Editing a nanobody against a hemerythrin-like protein

The target is a hemerythrin-like domain-containing protein from Bacillota.

Target sequence: MDWENISSIDLVDYIEKEHNKYLEGIMPELSRLTTLILKVHESEHRELSMVHRLYHIIQVDLIQQIFKEQIGIFPLIKMYTKKPSKELLDEMLETIENILPLIDETKELLNELNNITDGYTAPEDGCVTYDNTYEKLAEFESNILKKISLEEDVLFPRLKEELDRY

Starting nanobody, numbered sequentially along the chain: QVQLQESGGGLVQAGGSLRLSCAASGNIFSINSVGWYRQAPGKERELVAGIFAGIVSGYADSVKGRFTISRDNAKNTVYLQMNSLKPEDTAVYYCAVTSLILSLLPGNIDYWGQGTQVTVSS

Folding the sequences together gives this model.
Amino acid sequence: MDWENISSIDLVDYIEKEHNKYLEGIMPELSRLTTLILKVHESEHRELSMVHRLYHIIQVDLIQQIFKEQIGIFPLIKMYTKKPSKELLDEMLETIENILPLIDETKELLNELNNITDGYTAPEDGCVTYDNTYEKLAEFESNILKKISLEEDVLFPRLKEELDRY
Amino acid sequence: QVQLQESGGGLVQAGGSLRLSCAASGNIFSINSVGWYRQAPGKERELVAGIFAGIVSGYADSVKGRFTISRDNAKNTVYLQMNSLKPEDTAVYYCAVTSLILSLLPGNIDYWGQGTQVTVSS
């Protein structure tokens, strides 16, 4: 898809529909699966306590990022497109400044999760549930990194460039 | 079919407190995003607070530090504790649920409650 030429309204709709919808569906399941494999396999695989902890920190960060977007960015984009103003732009840019540290933390935690799981490679002595959990964690990481890329490389820079108008 | 019913609204003096409740007809609050919204006369409905799977998503800046969203799974109920109320908080308050979407944007809401009036007198 040509992200450089998609409207900001259409990009927001894409993020909501393709990324935030996926994340809503998978988060309760991953919470359950990471807890289950910890309970069953902890004695043989001590790293699972950290996998469980990392997943749940990431989950909280994402929920908070998505809420901030829905208060201070996504609805304001529609208003700004119809009637540009510095006041709306400044509000969105302030929200972006508050989100960026959470995004940076999420990337660091995902990298740590990737490392501790050896690139989401389940151990040979794991069960089907262990394999499934790591497969779903890999999909989760991929989806989050795509969402972040759309925001950091397309949406947020586009909004920052609007400052040249004023 | 899910039905949402708000309660706990009423008339209160500035500086006072109210606790709103949103009861659901099914066990929907454990896996869905729940939001509290308000609509003052002549204004658009605005998101005030959100909770997803027991995790507080956040609060609007205008109510942060004064309002607290919480959930009681055993009662299938979500609450909004409102402290230090101001006349500007006067509105109809709605709870709302999105099924299978983290989005609390109004266009993504699957089920709205009927609303409960909150009036804060000076």
């Amino acid at each position: 898809m040509d992200w450089e030429n998609i409207s900001s309204i259409d990009l927001v709709d894409y993020i909501e529909k393709e990324h935030n919808k996926y994340l809503e569906g998978i988060m309760p399941e991953l919470s359950r699966l990471t807890t289950l494999i910890l309970k069953v396999h902890e004695s043989e695989h001590r790293e699972l306590s950290m996998v469980h902890r990392l997943y749940h920190i990431i989950q909280v960060d994402l929920i908070q990022q998505i809420f901030k977007e829905q208060i201070g960015i996504f609805p304001l984009i529609k208003m700004y497109t119809k009637k540009p103003s510095k006041e709306l732009l400044d509000e969105m840019l302030e929200t972006i400044e508050n989100i960026l540290p959470l995004i940076d933390e999420t990337k660091e935690l995902l990298n740590e999760l990737n490392n501790i799981t050896d690139g989401y490679t389940a151990p040979e002595d794991g069960c089907v549930t262990y394999d499934n959990t790591y497969e779903k964690l890999a999909e989760f990481e991929s989806n989050i990194l795509k969402k972040i890329s759309l925001e950091e490389d397309v949406l947020f820079p586009r909004l920052k460039e609007e400052l040249d108008r004023y | 079919q899910v039905q949402l019913q708000e309660s706990g609204g009423g008339l209160v003096q500035a500086g006072g407190s109210l606790r709103l409740s949103c009861a659901a007809s099914g066990n929907i609050f454990s896996i869905n995003s729940v939001g509290w919204y308000r609509q003052a006369p002549g204004k658009e409905r605005e998101l005030v607070a959100g909770i997803f799977a027991g995790i507080v998503s956040g609060y609007a800046d205008s109510v942060k530090g004064r309002f607290t969203i919480s959930r009681d799974n055993a009662k299938n109920t979500v609450y909004l504790q409102m402290n230090s109320l101001k006349p500007e908080d006067t509105a109809v308050y709605y709870c709302a649920v999105t099924s299978l979407i983290l989005s609390l944007l109004p266009g993504n809401i699957d089920y709205w409650g009927q609303g409960t009036q909150v009036t804060v007198s000076s």

All structures and binding outcomes here were computed, and none was tested experimentally.

The first mutant was Val56Pro/Ser57Thr/Gly58Ser/Leu100Gly. In the nanobody's CDR2, Val56 had grazed the target's Gln64, Ser57 had rested on Phe67, and Gly58 had brushed that same ring. In CDR3, the backbone of Leu100 had hydrogen-bonded to the target's Glu24. Predicted affinity fell sharply, and no reliable binding pose emerged. Proline and glycine may have disturbed the loop shapes, but no single edit could be blamed.

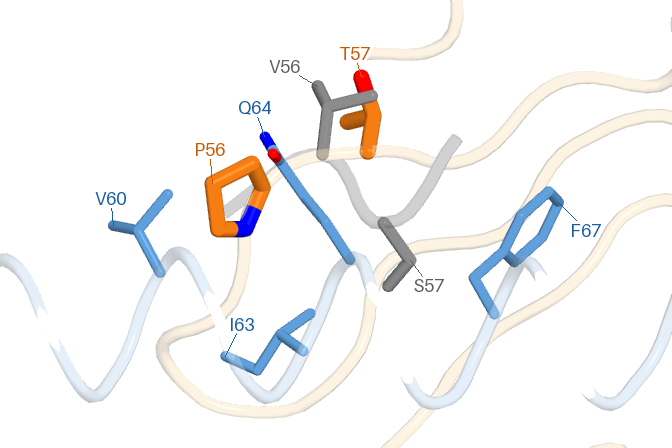
Ser57Thr and Val56Pro laid onto the parent's pose near Val60, Ile63, Gln64 and Phe67, with old side chains gray, new ones orange and target residues blue. In every panel, a dashed line is a polar contact in that particular model; only those that persist from model to model count as bonds in the text.

Next came Ile55Phe/Ser57Thr/Leu100Ile/Leu102Glu. Besides the positions 57 and 100 already described, this changed Ile55, which lay against the target's Val60 and Ile63, and Leu102, which sat among Leu23, Glu24, Met27 and Ile66 with its backbone bonded to Glu24. Again predicted affinity dropped steeply, leaving no dependable pose. A carboxylate in a greasy patch beside another glutamate was a plausible cause, though the edits were not separated.

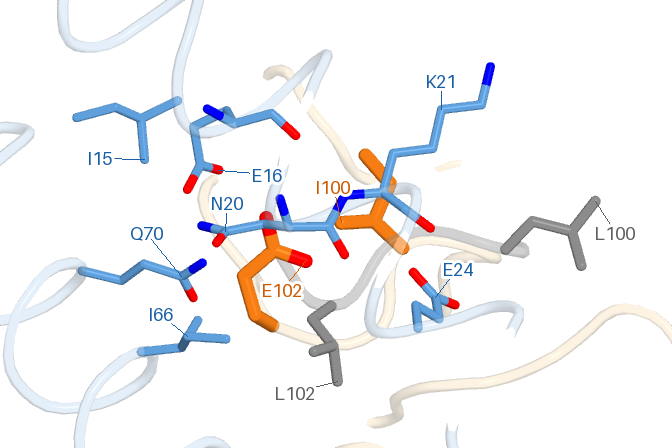
Leu102Glu and Leu100Ile laid onto the parent's pose near target residues Glu24, Ile66 and Gln70.

Ser103Arg replaced a CDR3 serine that hydrogen-bonded to the target's Glu16. The fall in predicted affinity was large, and the complex could not be modelled with confidence. Arginine might have paired with the nearby glutamates, but perhaps it was too bulky for this part of the loop.

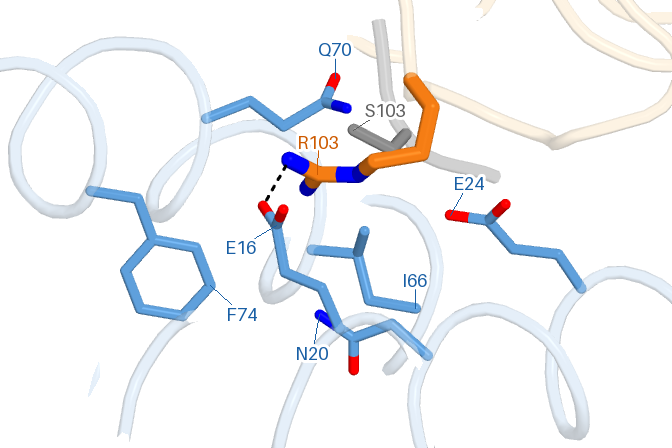
Ser103Arg with target residues Glu16, Glu24 and Gln70.

Leu105Ile altered a CDR3 leucine lying against the target's Gln70 and Pro75. Predicted affinity fell, with no trustworthy pose to inspect. The two residues are equally large and both hydrophobic, so shape probably mattered: isoleucine branches right beside the backbone.

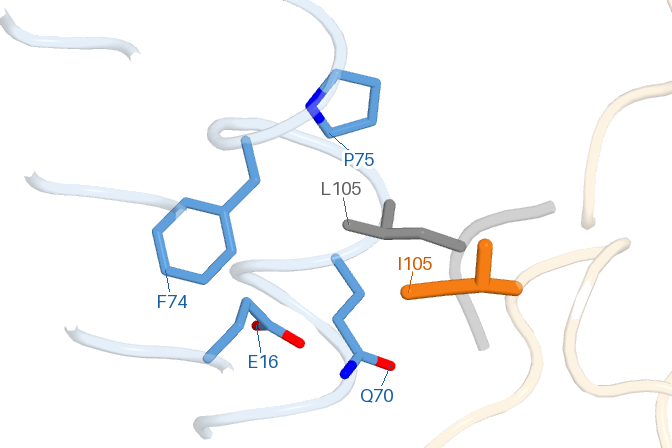
Leu105Ile with target residues Gln70, Phe74 and Pro75.

Gly107Trp put a large ring at a CDR3 position that had no steady contact with the target. Predicted affinity rose, and this mutant became the parent. The tryptophan lay against the target's Pro75 and Lys78, probably helping by covering the proline ring and the lysine's hydrocarbon stem. Elsewhere, Leu105 reached the target's Phe74 and Leu102 gained a backbone hydrogen bond to Gln70, while Leu100 lost its bond to Glu24.

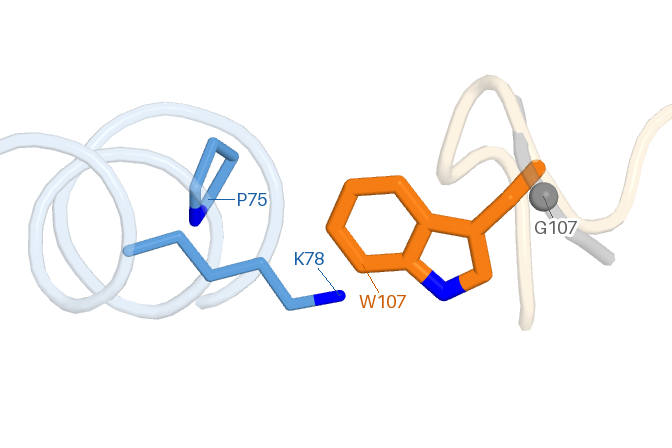
Gly107Trp with target residues Pro75 and Lys78.

Ser99Tyr/Ile101Leu/Ser103His/Trp107Ile changed four CDR3 residues. Ser99 had skimmed the target's Glu24, and Ile101 had both leaned on it and bonded to it through the backbone. Ser103 had bonded to Glu16, and Trp107 had covered Pro75 and Lys78. Predicted affinity plunged, and no clear pose was found. Losing the tryptophan and enlarging two serines were both possible reasons.

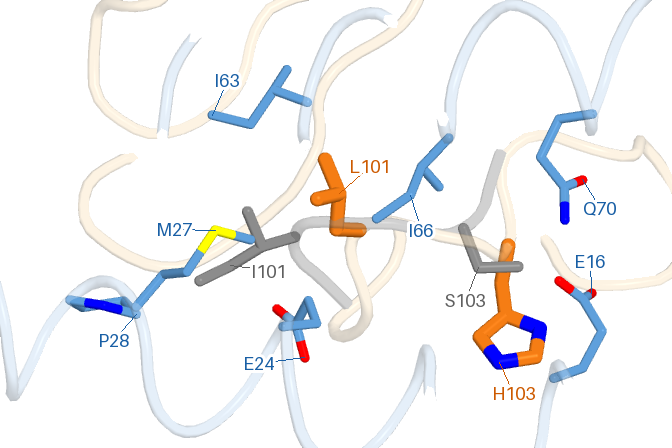
Ile101Leu and Ser103His with target residues Glu16, Glu24, Pro28 and Gln70.

Leu102Val shortened a nanobody side chain that now touched the target's Leu23, Ile63 and Ile66, at a position whose backbone bonded to Glu24 and Gln70. This brought a steep fall in predicted affinity and no credible pose. Valine probably could not reach as far into the patch, and its branch may have strained the backbone.

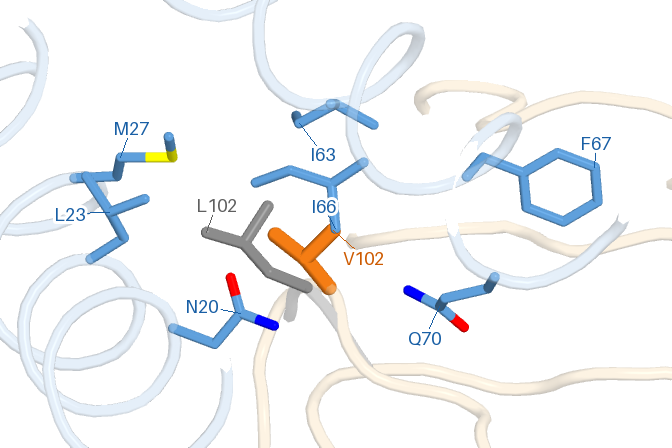
Leu102Val with target residues Leu23, Ile63, Ile66 and Gln70.

Leu102Asn swapped the same leucine, with the same contacts, for a polar residue of similar outline. Predicted affinity fell. The asparagine only grazed the target's Glu24, and Leu104 came off Phe67, although the nanobody's Phe52 picked up Met27. An amide probably suited the oily patch poorly. Since valine had done worse still, the position seemed to need leucine's shape as well as its hydrophobicity.

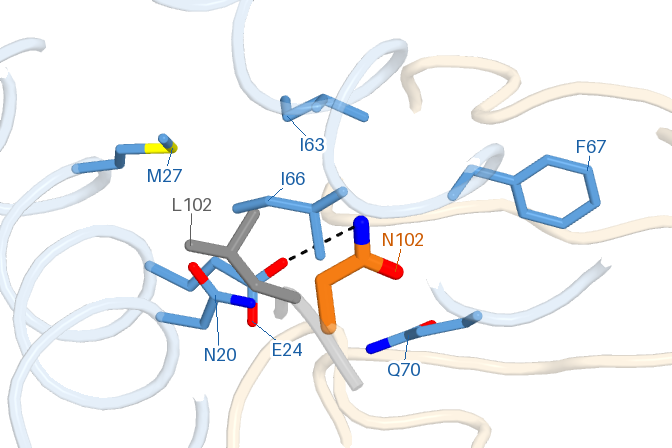
Leu102Asn with target residues Glu24, Met27, Ile63 and Ile66.

With Trp107Asp, a small acid replaced the ring that covered the target's Pro75 and Lys78. Predicted affinity went down. The aspartate formed a salt bridge with Lys78, but an ion pair exposed to water often contributes little, and this one apparently did not repay the lost packing.

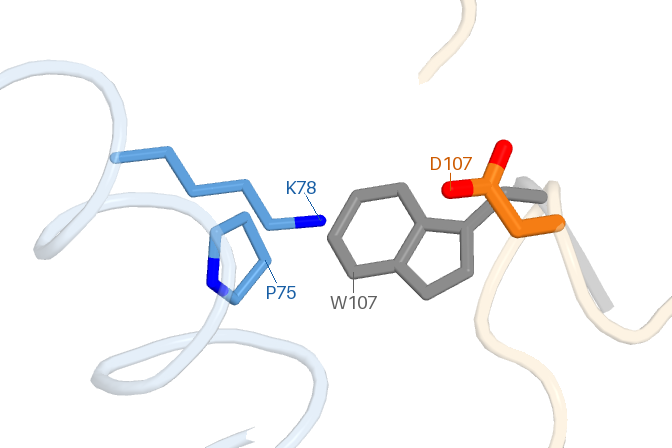
Trp107Asp with target residues Pro75 and Lys78.

Ser57Arg lengthened the CDR2 residue resting on the target's Phe67. The result was a fall in predicted affinity. The arginine kept Phe67, lay against Ile63 and hydrogen-bonded to its backbone, while Ser103 lost its bond to Glu16. These contacts did not clearly explain the outcome, though placing a charge against hydrophobic residues may have carried a cost.

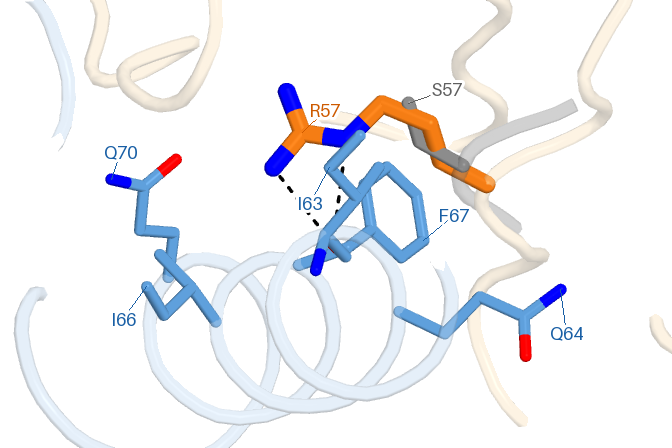
Ser57Arg with target residues Ile63, Gln64 and Phe67.

Val56Tyr changed the neighboring CDR2 residue, which had only brushed the target's Gln64. Predicted affinity rose sharply, making this the new parent. The tyrosine spread across Ile63, Gln64 and Phe67, probably covering helix surface that valine could not reach. Phe52 also gained the target's Ile66 and Phe67, and the framework's Glu44 met Met79. Ser57 left Phe67, Leu102 left Ile66, and Ser103 lost its bond to Glu16, so that bond appeared dispensable.

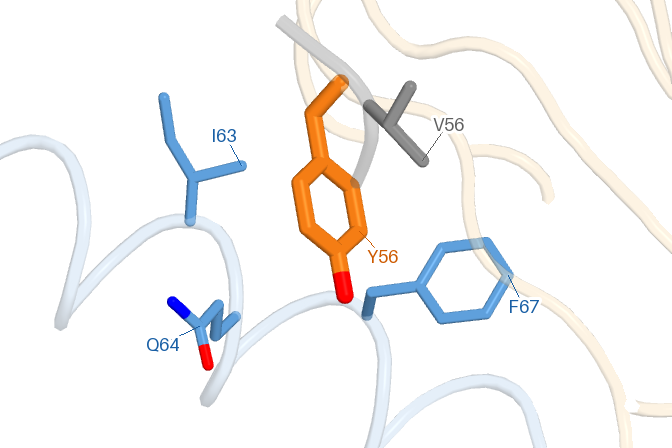
Val56Tyr with target residues Ile63, Gln64 and Phe67.

Gly50Tyr/Tyr56His/Leu100Ile/Leu102Ile involved both loops. Gly50 had skimmed the target's Phe67, and Tyr56 had covered Ile63, Gln64 and Phe67. Leu100 and Leu102 had both touched Glu24, with Leu102 also meeting Leu23 and making backbone bonds to Glu24 and Gln70. Predicted affinity fell a long way, and the pose was uncertain. Branching near the backbone at 102 echoed the valine result, but any of the edits could have contributed.

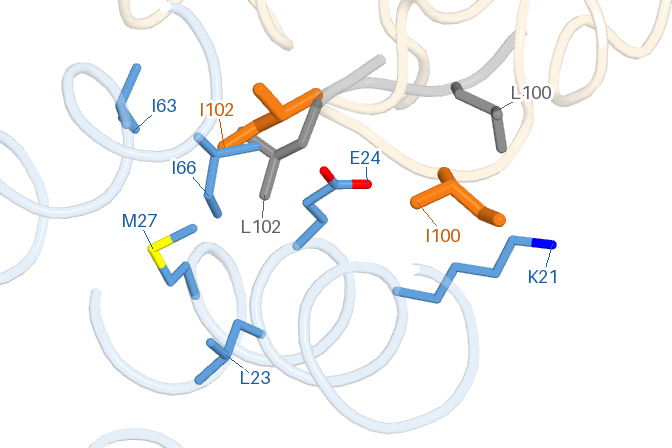
Leu102Ile and Leu100Ile with target residues Leu23, Glu24, Met27 and Ile63.

Ile28Thr changed a CDR1 residue with no lasting target contact. Predicted affinity held about level, and the parent was kept. The threonine stayed clear of the target too, which likely explained the indifference.

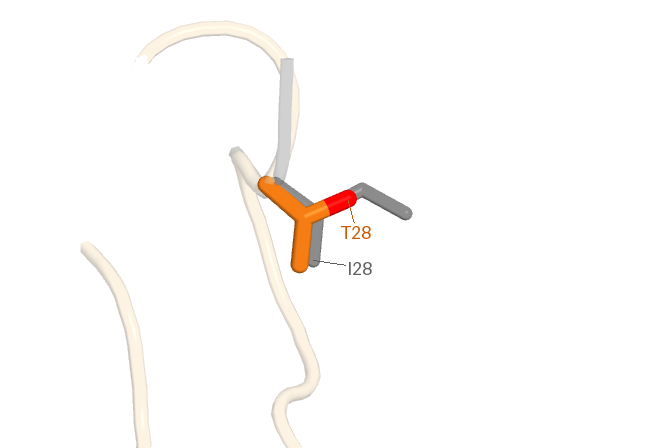
Ile28Thr, with no target residue close enough to be drawn.

In Gly50Phe/Ser103Asn/Leu105Glu/Asn108Tyr, three of the old residues had made only glancing contact with the target: Gly50 with Phe67, Ser103 with Glu24 and Gln70, and Asn108 with Glu16. Leu105 had lain against Glu16, Gln70 and Pro75. A large drop in predicted affinity followed, without a convincing pose. The new glutamate may have repelled Glu16, or the ring at 50 may have lacked room.

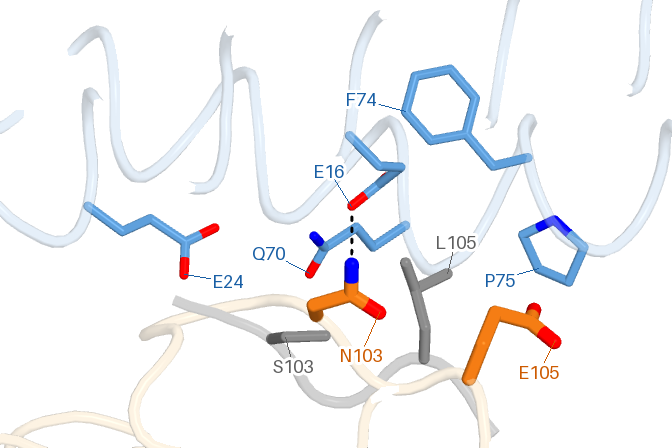
Leu105Glu and Ser103Asn with target residues Glu16, Glu24, Gln70 and Pro75.

Then came Ala53Tyr/Ile55Gly/Thr98Ser/Ile101Leu. Ala53 in CDR2 and Thr98 in CDR3 had no steady contacts, Ile55 by now only grazed the target's Ile63, and Ile101 touched Glu24 and Pro28, with a backbone bond to Glu24. Predicted affinity rose, and all four edits passed into the parent. Tyr53 settled on Pro28, Leu101 kept only the Glu24 contacts, and Gly55 and Ser98 made no steady ones. Tyr56 gave up Gln64 and Phe67 but hydrogen-bonded to Gln59, and the framework's Leu47 left Phe67. Another aromatic ring on a proline may have helped, but its share was not isolated.

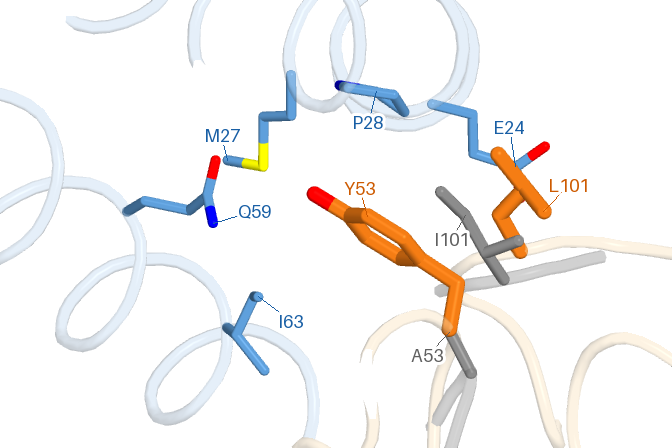
Ile101Leu and Ala53Tyr with target residues Glu24, Pro28 and Gln59.

Trp107Asp was tried again in this parent, where the ring touched the target's Phe74 as well as Pro75 and Lys78. Predicted affinity fell. The salt bridge to Lys78 returned, and Leu47, Ala60 and Leu101 gained contacts with the target's Phe67, Ile71 and Pro28, respectively. However, Phe52 lost Ile66 and Tyr56 lost its bond to Gln59. Once more, broad packing seemed to be worth more here than a charge pair.

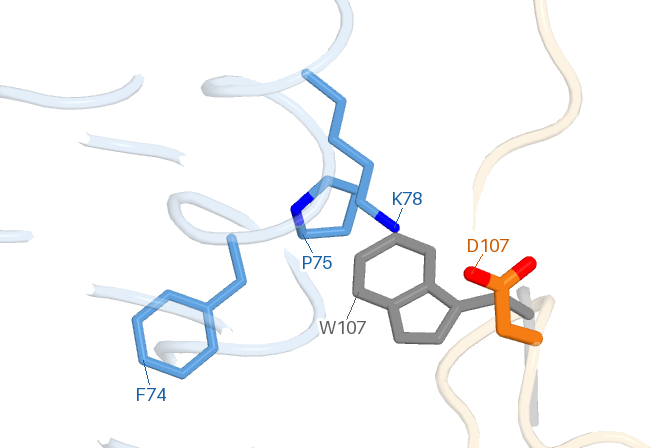
Trp107Asp with target residues Phe74, Pro75 and Lys78.

The best design overall carried Ala53Tyr/Ile55Gly/Val56Tyr/Thr98Ser/Ile101Leu/Gly107Trp. Its interface was modelled with confidence, and its predicted affinity was far above that of the starting nanobody.

Final sequence: QVQLQESGGGLVQAGGSLRLSCAASGNIFSINSVGWYRQAPGKERELVAGIFYGGYSGYADSVKGRFTISRDNAKNTVYLQMNSLKPEDTAVYYCAVSSLLLSLLPWNIDYWGQGTQVTVSS

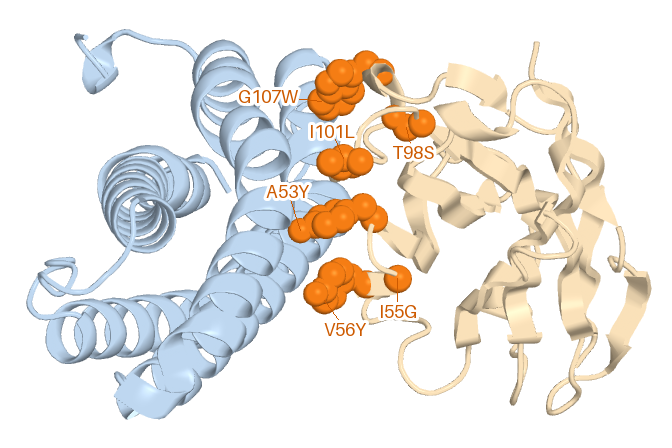
The final complex, with the target pale blue, the nanobody pale orange and side chains that differ from the start as orange spheres.

For this target, the predictions favor large aromatic side chains at nanobody positions that otherwise make little contact with its helices. The clearest cases were Tyr56 beside the target's Ile63 and Trp107 over Phe74, Pro75 and Lys78. Phe52 covered Ile63, Ile66 and Phe67 in the best design, and Tyr53 on Pro28 was promising but never tried alone. In CDR3, the predictions favor leucine at 102, against the target's Leu23 and Ile63, and at 105, against Gln70 and Pro75, with a small serine at 103. That loop's backbone bonded to Glu24 and Gln70 through residues 101, 102 and 104, so its shape appears worth preserving.

The predictions disfavor valine or asparagine at 102, isoleucine at 105, arginine at 57 or 103, and trading Trp107 for a salt bridge. Rings at position 50 were also suspect, though they appeared only alongside other edits.